Student: The target is the AAA+ lid domain of an ATPase from Pentapetalae plants: MHSGRLDRKIEFPHPTKEAIAWILQIHSRKMNVHPDVNFEELGRSTDDFNGAQLKAVCAEVGMLALRRDASEENHEDFNEGIIQVQAKKKASLHYYA

The starting design is a 90-residue minibinder: SPAKRILMEWLIDILETAIDEAEDKGDKKMAKELKEALKFAKDIKKNSMSKKNFRKIARRLDKIVKKLRKKGEKEPAKFIKIEADKLRAQ

Folding the sequences together gives this model.
Amino acid sequence: MHSGRLDRKIEFPHPTKEAIAWILQIHSRKMNVHPDVNFEELGRSTDDFNGAQLKAVCAEVGMLALRRDASEENHEDFNEGIIQVQAKKKASLHYYA
Amino acid sequence: SPAKRILMEWLIDILETAIDEAEDKGDKKMAKELKEALKFAKDIKKNSMSKKNFRKIARRLDKIVKKLRKKGEKEPAKFIKIEADKLRAQ
């Protein structure tokens, strides 16, 4: 039965991991981005994020860099931003449980 | 339909990303065309997500994709084309 393969291959309407990496890369350019940031890895780490969550990550990354008085967003800022957005998602579900 | 709304939200996000990239490269003409498509997408999401409207915006996106390909802008062309195909499948 081939239907299970279609269900896993492309979730309509969700974009590909490559598109998510591109979205993160372009929207994060509000500040300089350290060259060691691996957007392909970040795209995989946020594969299940919706567009609002991706925008939230980029906003959080900018704030984290500003808080450490940096002129560049680094990979740690992105990892922390993802954690912060994930924590907000979990806290929201907790309120309804 | 929730699926149609999510599709439009992703299209809007992808168009916003392409606009930012075009502006970063100083391509004001492409940025303007993408902004017009963005406005159309927002209007469709707000007012009527009909099959007719999805086909109208998909045709506009195809024209933009052709221009992006001619400019060598492979990533925005690829991702916008995928969204145009999803719209036609609705």

How does it sit?

Tutor: All structures and binding effects here are computed rather than measured. The binder docks through helices 1 and 4. On helix 1, Trp10 lies among the target's His14, Pro15, Ile23, Asn50, Gly51 and Leu54, while Asp13 and Glu16 form salt bridges with the target's Lys55. Both helices pack around the target's Trp22.

Student: Glu75→Ile: good idea or bad idea for binding?

Tutor: Neither, really. Predicted binding holds steady. Both side chains pack on the target's Trp22 from helix 4. Isoleucine might suit that ring, but the salt bridge from binder Lys78 to target Glu18 also disappears. The starting design remains the incumbent.

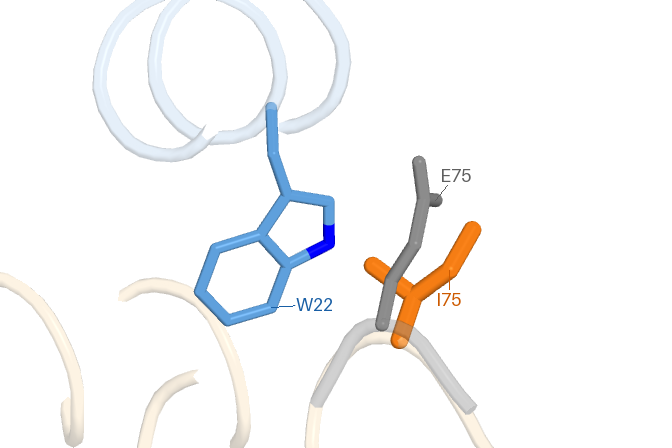
Glu75→Ile beside target Trp22, with the old side chain gray, the new one orange and target residues blue. Throughout, dashed lines are the polar contacts of just the one model drawn; only those that persist from model to model count as bonds in the text.

Student: What does Ala3→Tyr + Lys39→Arg do to the strength of the complex?

Tutor: Strengthens it, in the prediction, so this mutant becomes the incumbent. On helix 1, Ala3 only grazes the target's Pro13, whereas tyrosine covers Phe12 and Pro13. Binder Trp10 also gains a hydrogen bond to Pro13's backbone, though it leaves Ile23. Position 39, on helix 2, makes no lasting contact either way. Ring packing is the likelier cause, but the changes aren't separated.

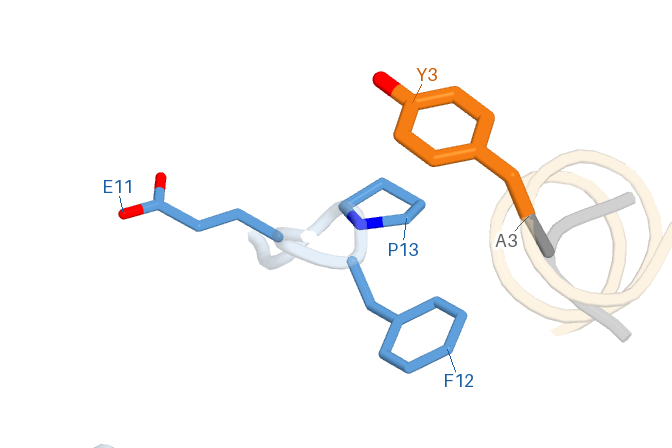
Ala3→Tyr with target Glu11, Phe12 and Pro13.

Student: I'm tempted to drop Trp10→Asn from the panel. Would that mean missing a better binder?

Tutor: No, drop it; predicted binding falls sharply. Asparagine keeps the backbone hydrogen bond to target Pro13 and touches Pro15, but loses tryptophan's packing on His14, Phe49, Asn50, Gly51 and Leu54. It seems too small to bridge those parts of the target.

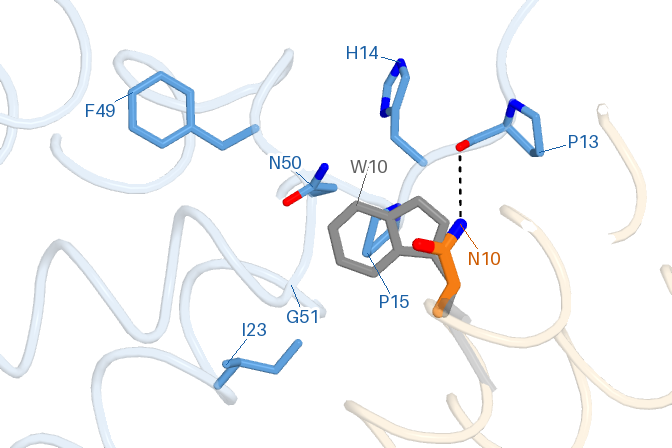
Trp10→Asn amid target Pro13, His14, Pro15, Phe49, Asn50 and Gly51.

Student: Is Asp20→Met harmful or helpful?

Tutor: Helpful, the prediction says, and it joins the incumbent. On helix 1, aspartate hydrogen-bonds to the target's His27. Methionine packs against that ring instead, and binder Thr17 now does too. This spot apparently favors a flexible, nonpolar cover over a charged partner.

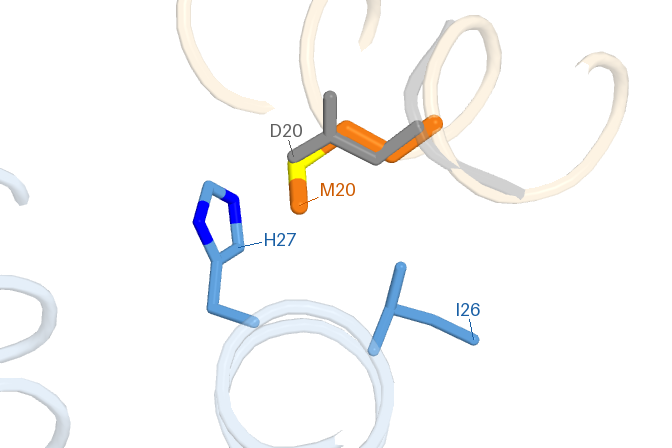
Asp20→Met next to target Ile26 and His27.

Student: And Glu21→Lys, good idea or bad?

Tutor: Bad idea; modelled binding drops. Lysine still packs on target Ile26 but loses glutamate's hydrogen bond to Trp22, and binder Ile14 comes off Trp22 as well. A positive charge may also be unwelcome near the target's Arg29.

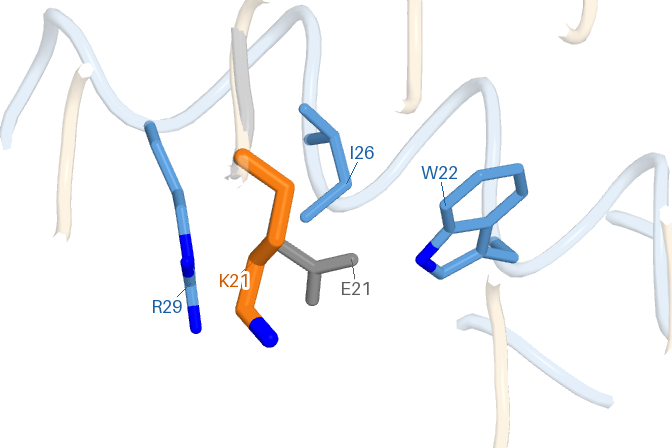
Glu21→Lys with target Trp22, Ile26 and Arg29.

Student: How does Asp13→Thr + Asp62→Phe + Glu75→Ile affect the complex?

Tutor: It's predicted to strengthen it, and all three changes enter the incumbent. Position 13 trades its salt bridge with target Lys55 for packing on Ile23 and Gly51, a nonpolar patch that may suit threonine's methyl group. Position 62, on helix 3, has no stable target contact before or after. Position 75 stays on Trp22, and that change made little difference alone earlier. Thr13 is thus a plausible contributor, but an unproven one.

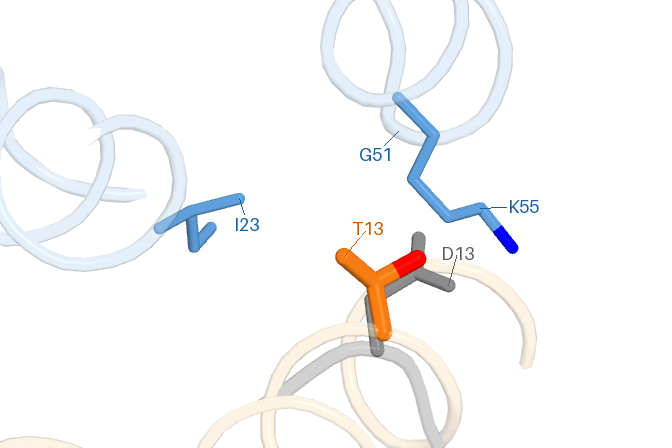
Asp13→Thr with target Ile23, Gly51 and Lys55.

Student: Would I miss a better binder by skipping Glu21→Pro?

Tutor: No, it's expected to bind about the same, so the incumbent stands. Proline loses the hydrogen bond to target Trp22 and only brushes Ile26 and Arg29. That bond therefore looks dispensable, which suggests lysine's trouble here is its charge or length.

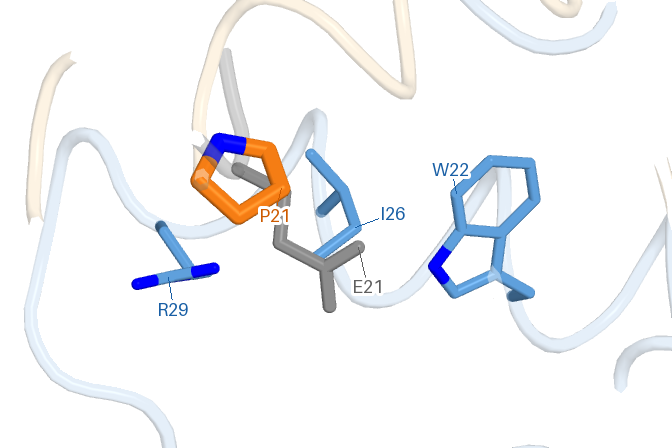
Glu21→Pro near target Trp22, Ile26 and Arg29.

Student: Does Tyr3→Arg + Ala18→Trp + Pro76→Ile help or harm?

Tutor: It harms predicted binding. Arginine keeps target Phe12 but gives up tyrosine's packing on Glu11 and Pro13. The new side chains at binder positions 18 and 76 still meet target Trp22, but binder Ile75 leaves it. Binder Trp10 also loses its backbone hydrogen bond while regaining target Ile23. Either the missing tyrosine or crowding around Trp22 could be responsible.

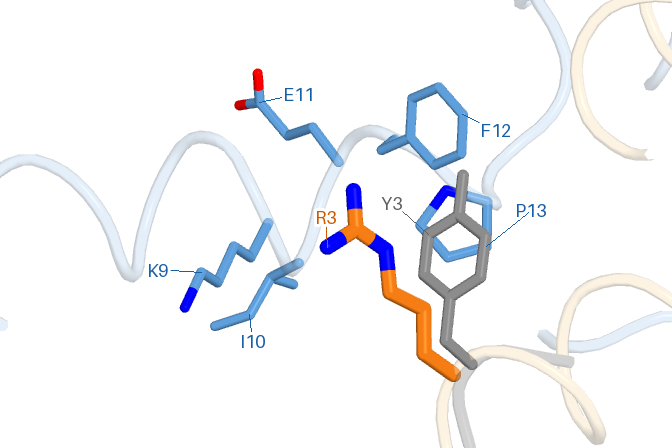
Tyr3→Arg beside the target stretch from Lys9 to Pro13.

Student: Is Lys86→Gln a good idea for binding?

Tutor: Neither good nor bad; computed binding holds level. Lysine reaches from helix 4 to hydrogen-bond with the backbone of target His14, while glutamine just skims Pro13. That bond seems to add little, and Lys86 stays.

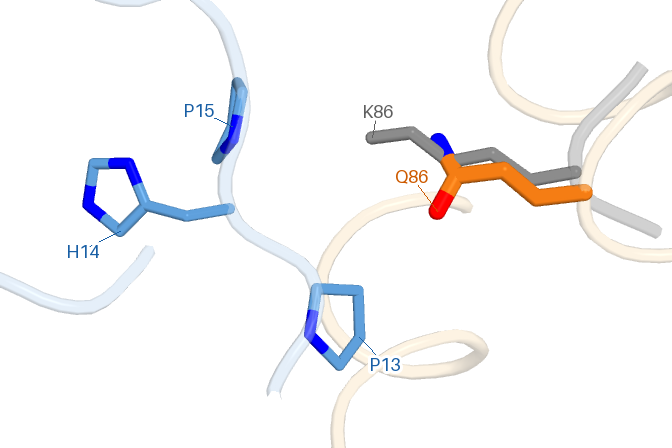
Lys86→Gln with target Pro13, His14 and Pro15.

Student: What does Pro76→Leu do to binding strength?

Tutor: Nothing notable is predicted, so it isn't kept. Leucine packs on target Trp22 as proline does. Binder Ile14 gains contact with target Pro15 while binder Ile75 loses Trp22, which looks like an even trade.

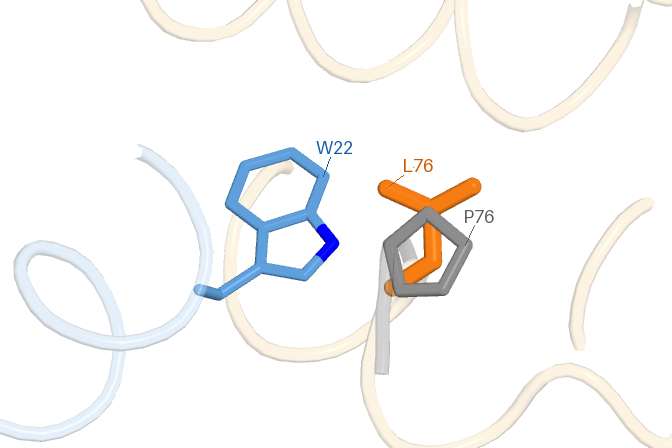
Pro76→Leu against target Trp22.

Student: Suppose I leave out Pro2→Ala. Do I lose a better binder?

Tutor: No, predicted affinity is much the same, and Pro2 stays. Both residues rest on the target's Phe12 at the start of helix 1, so a small nonpolar side chain seems sufficient.

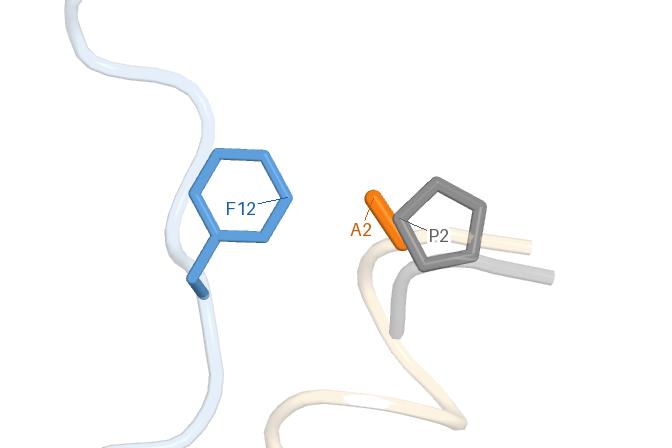
Pro2→Ala against target Phe12.

Student: Harmful or helpful: Trp10→Ile?

Tutor: Very harmful, by the prediction. Isoleucine touches target Pro13, His14 and Pro15, but cannot make the hydrogen bond and no longer reaches Phe49, Asn50, Gly51 or Leu54. Being hydrophobic is apparently not enough without tryptophan's breadth.

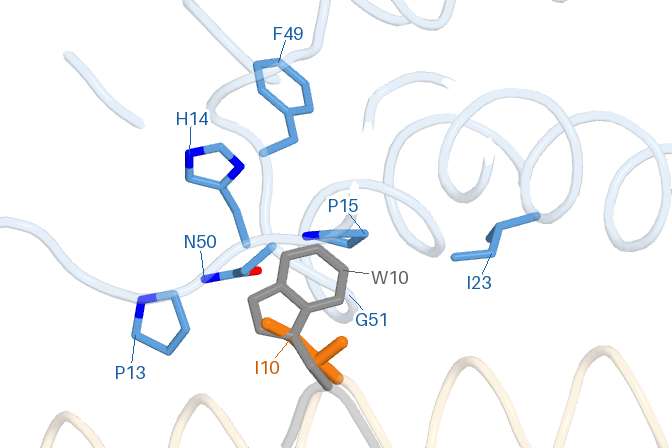
Trp10→Ile amid target Pro13, His14, Pro15, Phe49, Asn50 and Gly51.

Student: Good idea or bad, Ala18→Lys?

Tutor: Neither; modelled binding hardly moves, and Ala18 stays. Lysine takes over alanine's packing on target Trp22, while binder Ile75 and Pro76 lose theirs. Perhaps its long carbon chain stands in for them.

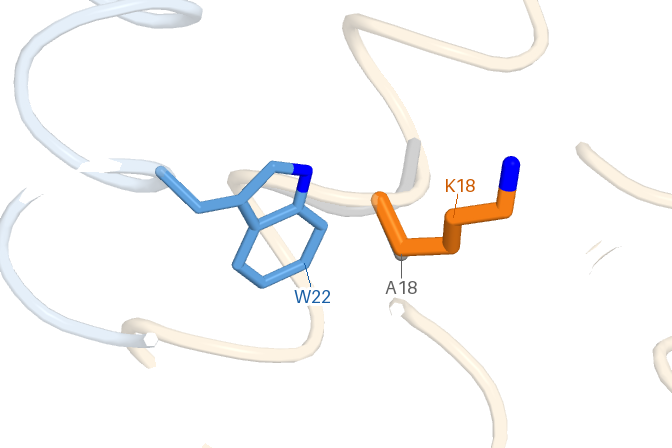
Ala18→Lys against target Trp22.

Student: What happens to the complex with Ile6→Tyr + Trp10→Arg + Phe79→Glu?

Tutor: It's predicted to weaken greatly. Tyr6 keeps isoleucine's packing on target Phe12 and Pro13 and adds a backbone hydrogen bond. Arg10 bonds to the backbone of Pro13 and His14, but of tryptophan's packing partners retains only Pro15. Glu79, on helix 4, keeps target Ala19 and Trp22 but loses Glu18, whose charge it shares. The other position 10 mutants make losing tryptophan the chief suspect, though all three changes could contribute.

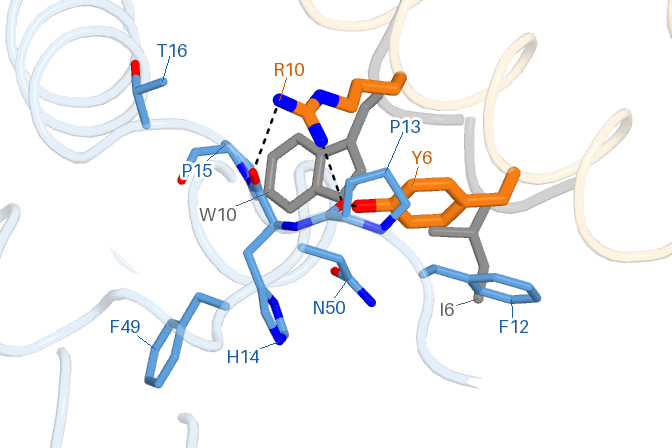
Trp10→Arg and Ile6→Tyr with target Phe12 through Thr16, Phe49 and Asn50.

Student: I'm inclined to cut Glu16→Arg. Would a better binder go with it?

Tutor: No, cut it; expected binding declines. Glutamate supplies the incumbent's remaining salt bridge to target Lys55. Arginine finds no lasting partner, probably because like charges repel, and binder Thr13 slips off target Gly51.

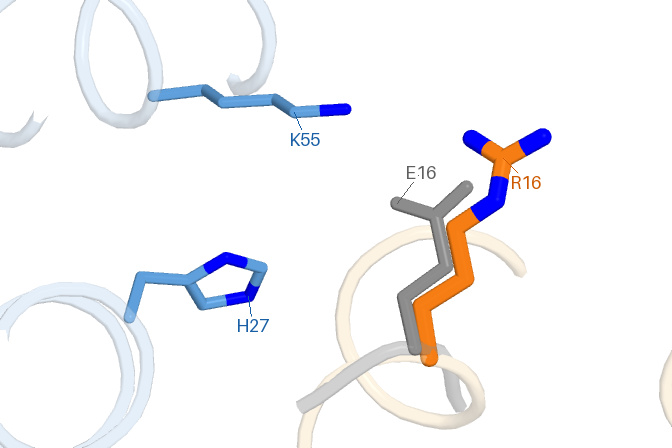
Glu16→Arg with target His27 and Lys55.

Student: Is Thr13→Ala + Phe79→Tyr helpful or harmful?

Tutor: Severely harmful, according to the prediction. Alanine loses threonine's packing on target Ile23 and Gly51 and scarcely reaches His27. Tyrosine keeps phenylalanine's contacts with target Glu18, Ala19 and Trp22, though binder Ala18 comes away from Trp22. A gap at position 13 or a poorly accommodated hydroxyl at 79 could explain it; this mutant can't distinguish them.

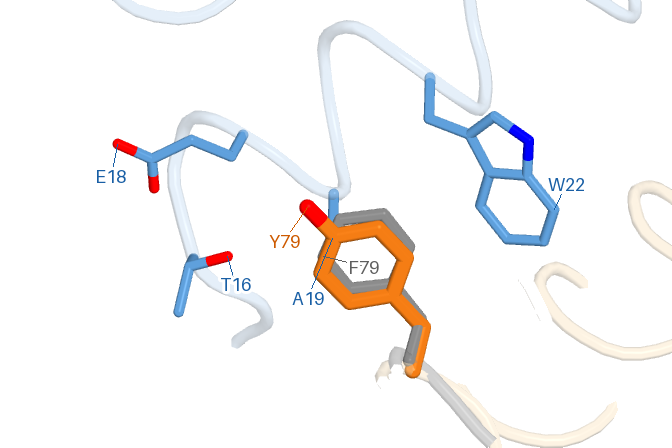
Phe79→Tyr with target Thr16, Glu18, Ala19 and Trp22.

Student: Which design comes out best overall?

Tutor: The incumbent, carrying Ala3→Tyr + Asp13→Thr + Asp20→Met + Lys39→Arg + Asp62→Phe + Glu75→Ile. It's predicted to bind far better than the start, with a confidently modelled interface.

Its sequence is: SPYKRILMEWLITILETAIMEAEDKGDKKMAKELKEALRFAKDIKKNSMSKKNFRKIARRLFKIVKKLRKKGEKIPAKFIKIEADKLRAQ

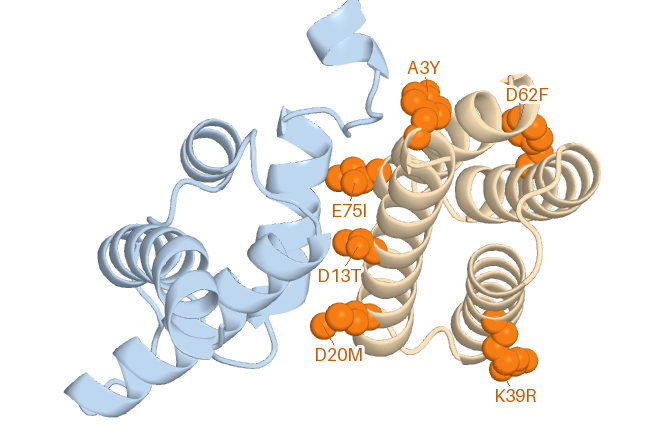
The whole final complex, with the target pale blue, the binder pale orange and side chains that differ from the start as orange spheres.

Student: So what does this target want from a binder?

Tutor: Above all, the predictions favor tryptophan at binder position 10, spanning the target's Pro13–Pro15 loop and its Phe49–Leu54 region. Along the same helix, they favor methionine at 20 against target His27 and an acid at 16 facing Lys55. Tyr3 over target Phe12 and Pro13, Thr13 on Ile23 and Gly51, and Phe79 beside Ala19 and Trp22 also look worth keeping, though each is only ever changed in combination.

Binder positions 2, 18, 75, 76 and 86 each tolerate the single substitution tried. The predictions argue against smaller or charged replacements for Trp10, and against positive charge at 16 or 21. Overall, they favor close packing with one well-placed salt bridge over simply adding hydrogen bonds.